# A nanobody against a DUF1826 domain-containing protein

The target is the DUF1826 domain-containing protein from Erythrobacteraceae, possibly one domain of it.

Target sequence: MTSLAFRSFSISSEPEILDDVLKPDRNLAVWKRDNNSGFDAVLDNAPTDFRFTAPKSHLPDLLPSKMDAHGFVRSATRTAFEADIIGLATRYCTLLSLNELEVRLELVTTNSCRKWHSDYVRARLISTYVGQGTQWLDGSDAIRVKQGLDPIHVHSMKAGDVGIFKGKLATNTPAIHRSPPIGGSGETRLLLVLNPPEER

Starting nanobody: EVQLVESGGGLVQAGGSLRLSCAASGFTLSNTLTYWYRQAPGKEREWVAAITPAGRTVYADSVKGRFTISRDNSKNTVYLQMNSLKPEDTAVYYCNVLLFRGRVGVNEYWGQGTQVTVSS

The two are predicted to dock like this:
């Protein structure tokens, strides 16, 4: 524990760190993945965004079908990319006790989520495969931003890192985060977002 | 009607053991996130342990290695095995269950609590 700040997040290179979102005094867990890169080629042939909701057991068939329909060229790189998404979905669903999930694969070239915010969900998994990763605030800076002040220390995920962010449905102190401001830079971000399904 | 009933509390000497139970009726624990919390006199309530349907567990640092949370789905009951008890563990222990429904929000249920007193 540092003497300077209250920590509301956990971070480690071990995948089990993601379990820390179960702790009531944590609103974010970050799994650092040093060697999860090399997916730039997935963007060849200018694919398009997609999202869908499905049982996790259907992902091995449905995800490749969605990739085909949205212009992602088949390759060994795409096979590895799909396997990583399925593995993350399995971890996410196990942790949140879900049989179904929403999968979003987003191509972002704007600052559309540049404001500090939290989400109306129980918890959301975010990983950036290409480009700059999601930024987040600790508890003291989240309070400052709510009061209209600038944050003192902005934390950033790297490409390949995985974050599970508690939302407003899980806590009164949800994880405050944003997309990095990249509008006009020519950069494209490829990010995965996993959510619980909508109430039926 | 939803109910959570804790039991198994009592008076025990330091170094001893107790097993607390939280029995649920009106819903199944196998689909929920279950916590144990405790509150000592004059102190804020603090979490102790959590278990998911998949059996994933986390513990507060103050009890890690001494307490074990578990669930028996056939009895719809969550347990807290407390070993190597210390006077500092003296508190009312509460079972807390969270039920999530996507974007509808969280339903939160609490039991009435069971007293644990650890004497030196």
């Amino acid at each position: 524990m540092t003497s300077l700040a209250f920590r509301s997040f956990s971070i480690s290179s071990e995948p089990e760190i993601l379990d820390d979102v179960l702790k009531p005094d944590r609103n974010l867990a970050v799994w650092k993945r040093d060697n999860n890169s090399g997916f730039d080629a997935v963007l060849d042939n200018a694919p398009t965004d997609f999202r869908f909701t499905a049982p996790k057991s259907h992902l091995p068939d449905l995800l490749p079908s969605k990739m085909d329909a949205h212009g992602f060229v088949r390759s060994a790189t795409r096979t590895a990319f799909e396997a990583d998404i399925i593995g993350l979905a399995t971890r996410y669903c196990t942790l949140l006790s879900l049989n179904e999930l929403e999968v979003r694969l987003e191509l972002v070239t704007t600052n559309s989520c540049r404001k500090w915010h939290s989400d109306y969900v129980r918890a959301r998994l975010i990983s950036t495969y290409v480009g700059q990763g999601t930024q987040w605030l600790d508890g003291s800076d989240a309070i400052r931003v709510k009061q209209g002040l600038d944050p003192i220390h902005v934390h950033s995920m790297k490409a390949g890192d995985v974050g599970i962010f508690k939302g407003k449905l899980a806590t009164n102190t949800p994880a405050i985060h944003r997309s990095p401001p990249i509008g006009g830079s020519g950069e494209t971000r490829l990010l995965l977002v996993l959510n619980p399904p909508e109430e039926r | 009607e939803v109910q959570l009933v804790e039991s198994g509390g009592g008076l025990v000497q330091a170094g001893g053991s107790l097993r607390l139970s939280c029995a649920a009726s009106g819903f199944t624990l196998s689909n929920t996130l279950t916590y144990w919390y405790r509150q000592a006199p004059g102190k804020e309530r603090e979490w102790v342990a959590a278990i998911t349907p998949a059996g994933r567990t986390v513990y507060a640092d103050s009890v890690k290695g001494r307490f074990t949370i578990s669930r028996d789905n056939s009895k719809n009951t969550v347990y807290l095995q407390m070993n190597s008890l210390k006077p500092e563990d003296t508190a009312v222990y509460y079972c807390n269950v969270l039920l999530f429904r996507g974007r509808v929000g969280v339903n939160e249920y609490w039991g009435q609590g069971t007293q644990v007193t650890v004497s030196s």

Both the structures and the binding outcomes described here are computed by a structure prediction model; no assay has measured them. Residues are numbered sequentially along each chain as shown.

## CDR3 facing R122

What's the effect of F100M on binding to the target?

Prediction: negative, and by a large margin, so the starting design remains the best design so far. F100 sits in the binder's CDR3, where its ring lies against the target's R122. With M100 the model reaches no pose it can trust, so there are no new contacts to read. M is greasy but not aromatic, and the likely loss is the flat ring that F offers to a charged R side chain.

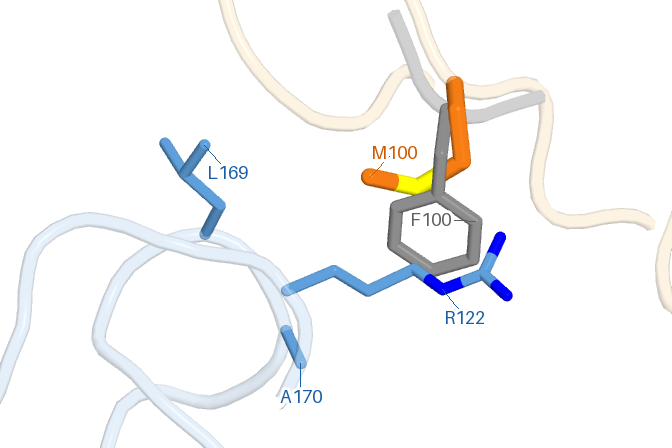
Close-up of F100M, with the old side chain in gray, the new one in orange and the target's R122, L169 and A170 in blue. Dashes in these pictures mark polar contacts in a single prediction; the description keeps to bonds found in a majority of the models.

## CDR2 over L22

Characterise the binding outcome of T52M.

Prediction: badly impaired binding; the replacement is dropped. T52 is in the binder's CDR2 and rests on the target's L22. M is also able to touch a greasy residue, yet the model loses confidence in the whole pose. The longer side chain is probably too big for the space over L22, though without a reliable pose the contacts can't confirm it.

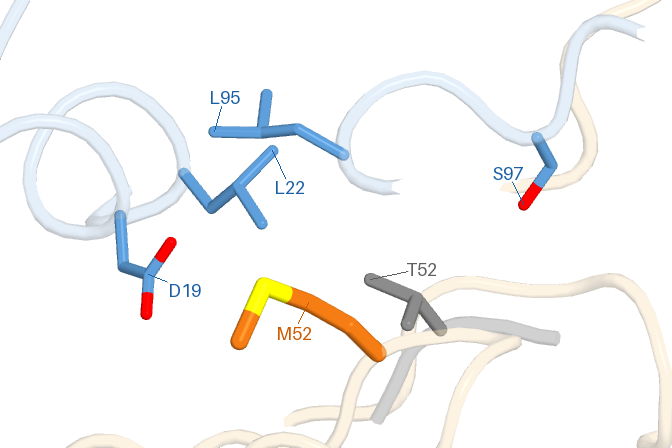
Close-up of T52M, with the target's D19, L22, L95 and S97.

Does T52W compromise recognition of the target?

Prediction: no, recognition is about unaffected, and the best design so far stays as it is. W52 touches the target's L22, L96, R122, K166 and A170, and its side chain hydrogen-bonds to the backbone of L22. But the binder shifts to make room. Y35 gives up its own hydrogen bond to the L22 backbone, and V58 leaves D19. The new contacts of a large aromatic side chain seem to be roughly cancelled by what the shift costs.

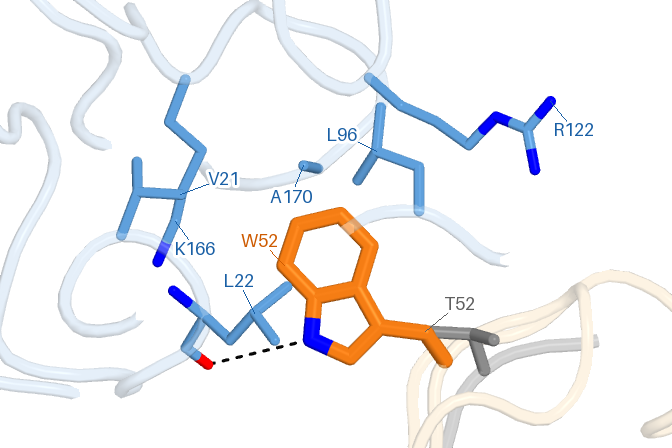
Close-up of T52W, the old binder laid onto the new pose, with the target's V21, L22, L96, R122, K166 and A170.

Is T52S a neutral change as far as binding goes?

Prediction: no, it's beneficial, and the gain is large. This design becomes the best design so far. S52 still rests on the target's L22, just as T52 does, while nearby W47, a framework residue of the binder, gains a hydrogen bond to the target's D25. S is slightly smaller than T, and that bit of extra room may let the neighbouring side chains settle better.

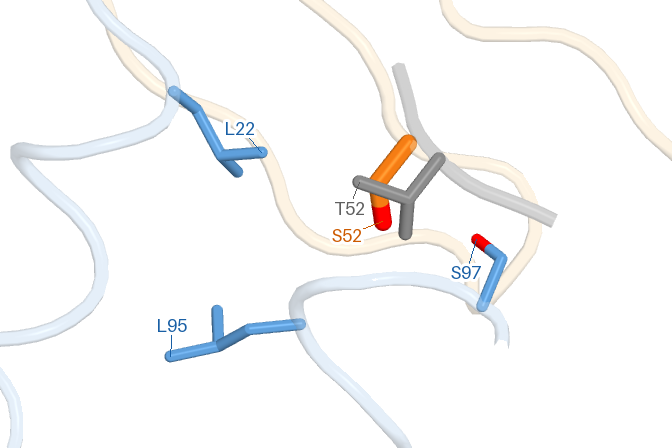
Close-up of T52S, with the target's L22, L95 and S97.

## CDR3 beside F100

Does L99R cost us anything in binding to the target?

Prediction: no real cost; binding holds at about the same level. The replacement is not carried forward. L99 is next to F100 in CDR3 but has no steady contact with the target, and R99 has none either. A large change, from greasy to positively charged, probably matters little where the side chain meets nothing on the target.

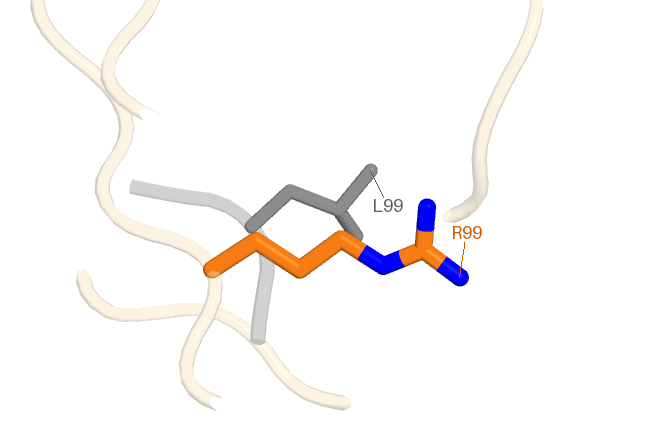
Close-up of L99R, where no target residue is close enough to be drawn.

## The two ends of CDR2

What's the effect of A50L on binding to the target?

Prediction: negative, and strongly so; A50 stays. In the best design so far, this small CDR2 residue only grazes the target's L22. L50 presses firmly against it, which sounds like a gain. But S52 loses its contact with L22, V58 loses D19, and W47 loses its hydrogen bond to D25. The larger side chain probably crowds out neighbours that were already well placed.

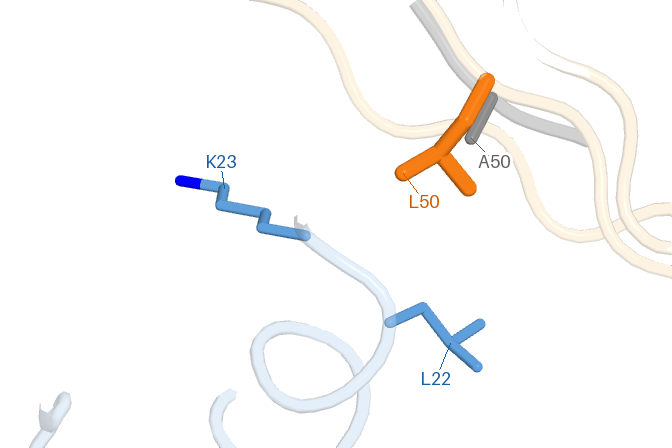
Close-up of A50L, with the target's L22 and K23.

Characterise the binding outcome of V58R.

Prediction: impaired binding, so V58 is kept. V58, toward the end of CDR2, lies against the target's D19, L22 and K23. R58 forms salt bridges with D19 and D20 and hydrogen-bonds to the backbone of E16. In exchange, it no longer touches L22, and W47 loses its hydrogen bond to D25. The added charge pairs seem not to repay the lost greasy contact.

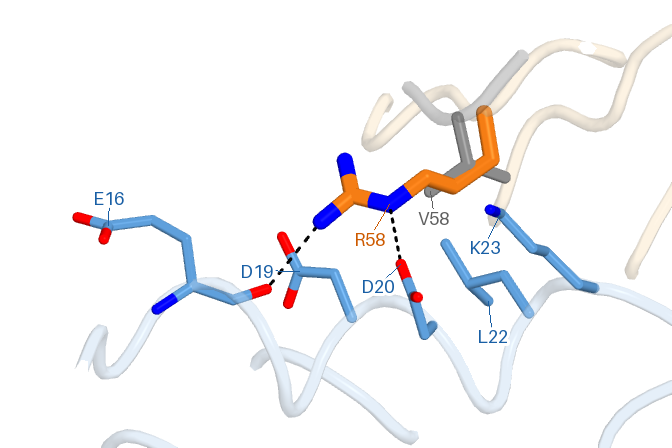
Close-up of V58R, with the target's E16, D19, D20, L22 and K23.

## CDR3 near the prolines

Does R103H + G105K compromise recognition of the target?

Prediction: no, recognition improves, and the pair is carried forward as the best design so far. In CDR3, R103 has only marginal contact with the target's P197 and E198. H103 lies against V121, R122, L169, P196, E198 and E199, and its side chain hydrogen-bonds to the backbone of P197. Position 105 has no steady contact before or after. The contacts point to H103, whose compact aromatic ring suits a proline-lined surface, but the two replacements arrive together and no step separates them.

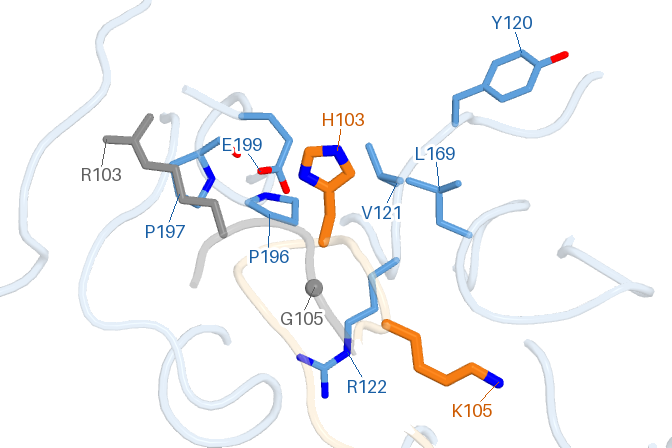
Close-up of R103H + G105K, the old binder laid onto the new pose, with the target's Y120, V121, R122, L169, P196, P197 and E199.

## Back to L22 and R122

Is A50L a neutral change as far as binding goes, now that H103 and K105 are in place?

Prediction: no, it's detrimental, again by a large margin, and A50 stays. L50 once more swaps a light touch on the target's L22 for firm contact. This time L33 and S52 both lose L22, and the binder's Y37 loses its hydrogen bond to the target's T2. Crowding remains the likeliest reading, since one greasy side chain gains L22 while two others give it up.

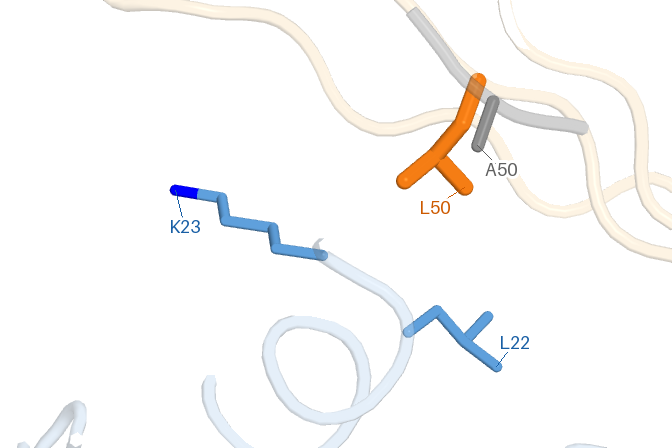
Close-up of A50L in the newer design, with the target's L22 and K23.

Does S52Y cost us anything in binding to the target?

Prediction: yes, binding is largely lost, and S52 stays. S52 makes a small contact with the target's L22. With Y52 the model finds no trustworthy pose, so nothing can be said about where the new ring goes. Its bulk is the probable problem, in a spot where a smaller side chain already fits.

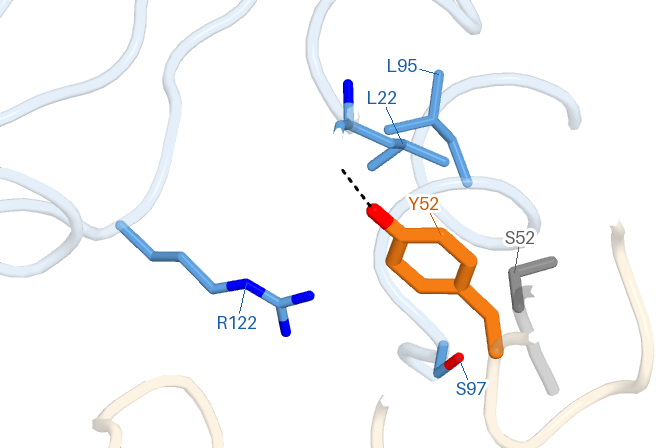
Close-up of S52Y, with the target's L22, L95, S97 and R122.

What's the effect of F100T on binding to the target?

Prediction: negative, though less drastically than in the far worse cases. F100 stays. Its ring lies against the target's R122, whereas the smaller T100 scarcely reaches it, and H103 loses its contact with R122 as well. T is neither aromatic nor large, so the likely loss is again the broad ring surface that R122 had to rest on.

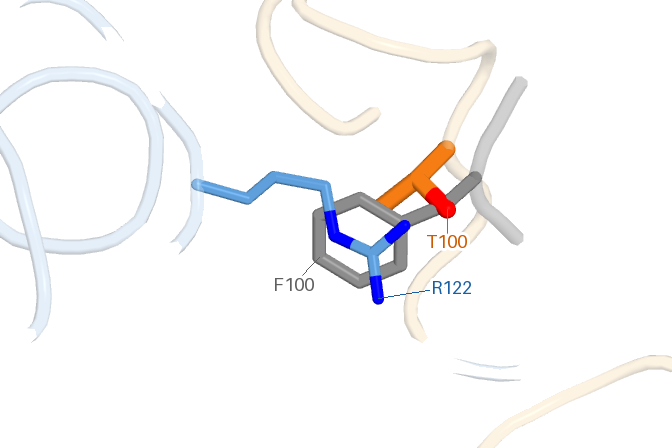
Close-up of F100T, with the target's R122.

Characterise the binding outcome of S52D.

Prediction: impaired binding, and the best design so far is unchanged. D52 still touches the target's L22, as S52 does, but L33 in CDR1 no longer does. D is only a little larger than S, so the more likely trouble is its negative charge, which gains nothing from sitting against a greasy residue.

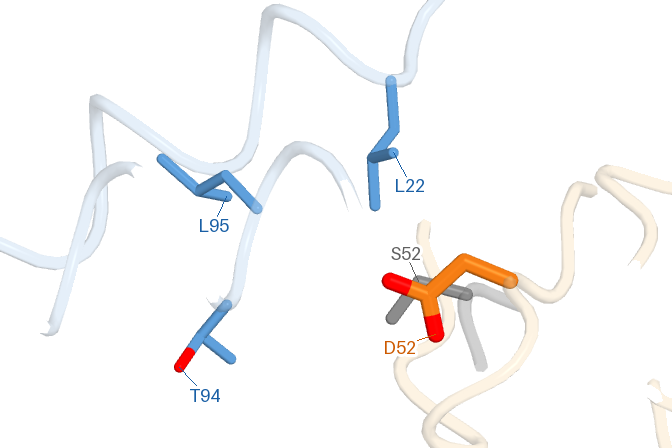
Close-up of S52D, with the target's L22, T94 and L95.

Does S52L compromise recognition of the target?

Prediction: yes, recognition is severely compromised, and S52 is kept. On polarity alone, L52 ought to suit the target's L22 better than S52 does. Yet the model gives no dependable pose, and so no contacts to compare. Size probably outweighs the greasy match here.

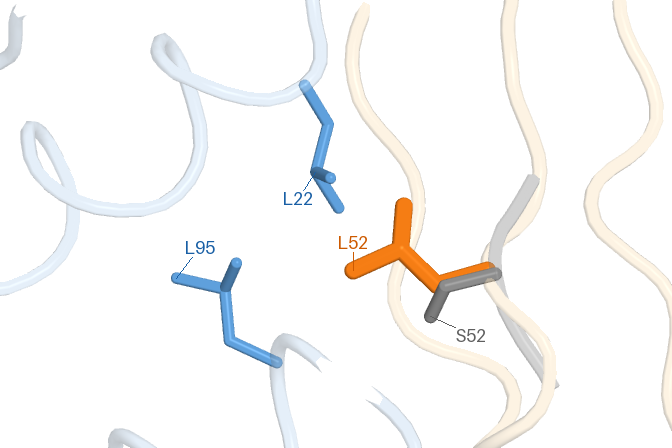
Close-up of S52L, with the target's L22 and L95.

Is S52G a neutral change as far as binding goes?

Prediction: yes, about neutral, so S52 stays in the best design so far. G52 has no side chain and only grazes the target's L22, where S52 makes proper contact. Losing that contact costs little, which suggests that S52 is valued less for what it touches than for how little space it takes.

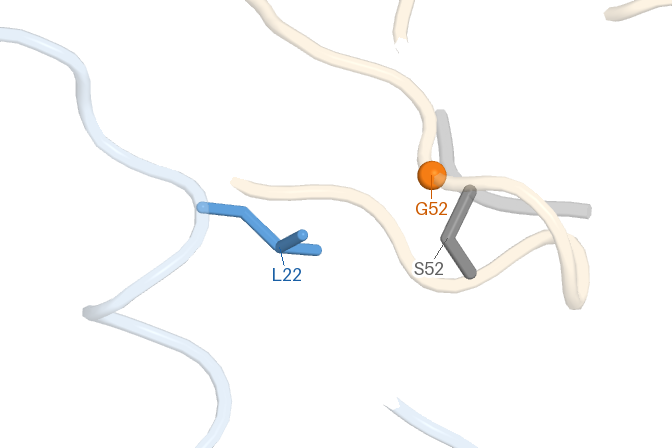
Close-up of S52G, with the target's L22.

Does S52K cost us anything in binding to the target?

Prediction: yes, binding suffers heavily, and the replacement is dropped. S52 rests on the target's L22, and K52 leaves the model without a pose it can stand behind. K is both long and charged, a poor match for a tight spot over a greasy residue, though the missing pose means this can't be checked against contacts.

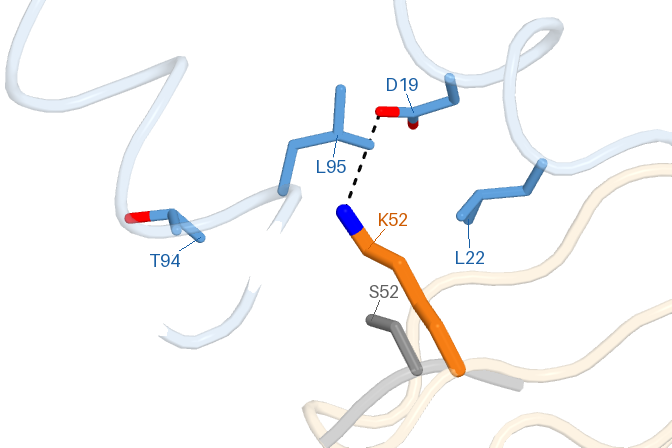
Close-up of S52K, with the target's D19, L22, T94 and L95.

## CDR2 between D19 and R91

What's the effect of R56I on binding to the target?

Prediction: positive, and this becomes the best design so far. R56, in CDR2, forms a salt bridge with the target's D19 but also sits close to R91, which carries the same charge. I56 gives up the salt bridge and lies against D19, L22 and L95. There are losses too: Y37's hydrogen bond to T2, S52's contact with L22, and H103's hydrogen bond to the P197 backbone. A greasy side chain probably suits L22 and L95 well enough to outweigh them.

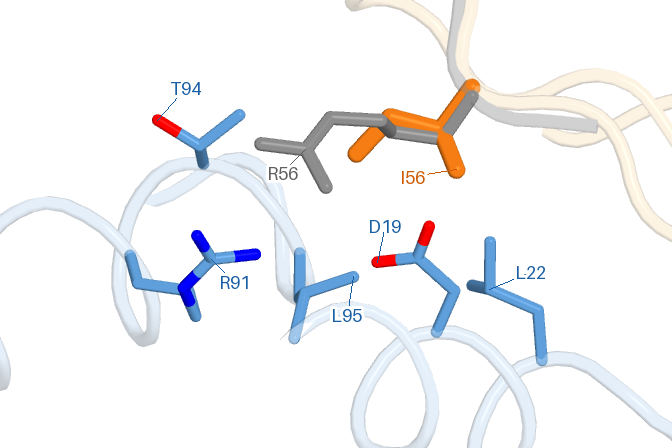
Close-up of R56I, with the target's D19, L22, R91, T94 and L95.

## The whole interface

The overall best design carries T52S, R103H + G105K and R56I, and is predicted to bind far better than the starting design.

Final sequence: EVQLVESGGGLVQAGGSLRLSCAASGFTLSNTLTYWYRQAPGKEREWVAAISPAGITVYADSVKGRFTISRDNSKNTVYLQMNSLKPEDTAVYYCNVLLFRGHVKVNEYWGQGTQVTVSS

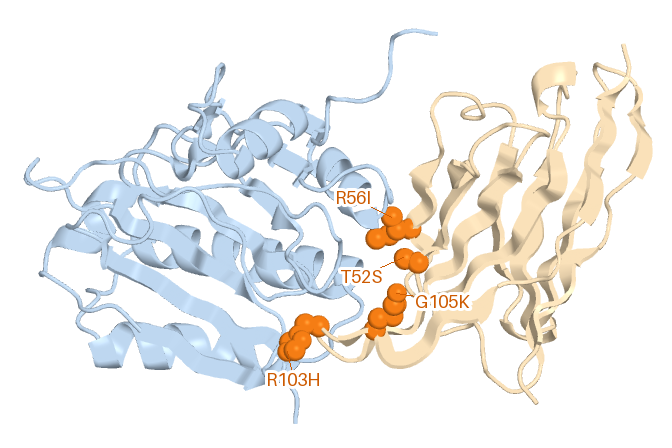
The whole final complex, with the target in pale blue, the binder in pale orange and the side chains that differ from the start as orange spheres.

## What this target wants from a binder

The predictions favor a binder built around the target's L22. L33, Y35, I56 and V58 all meet it in the final model, and Y35 also hydrogen-bonds to its backbone. Position 56 favors a greasy side chain over a charged one. At position 58, V is preferred to R, even though R finds acidic partners.

Around them, small residues matter. Position 52 does best with S, and G does about as well; T and W rank well below S, and M, Y, L, K and D are also disfavored. Position 50 should stay A, since L fails in both backgrounds tried. W47 belongs with this group, lying against K23, P24 and D25 and hydrogen-bonding to D25.

In CDR3, keep an aromatic F at position 100 for R122, since neither M nor T replaces it. H at position 103 looks well suited to L169 and P196, but its benefit can't be separated from that of K105. Position 99 appears to leave room for change.

What should be avoided? Chiefly bulk at positions 50 and 52, and charge that costs greasy contact with L22. A new contact is not enough if its neighbours lose theirs. Whether any of these designs really binds is still unknown.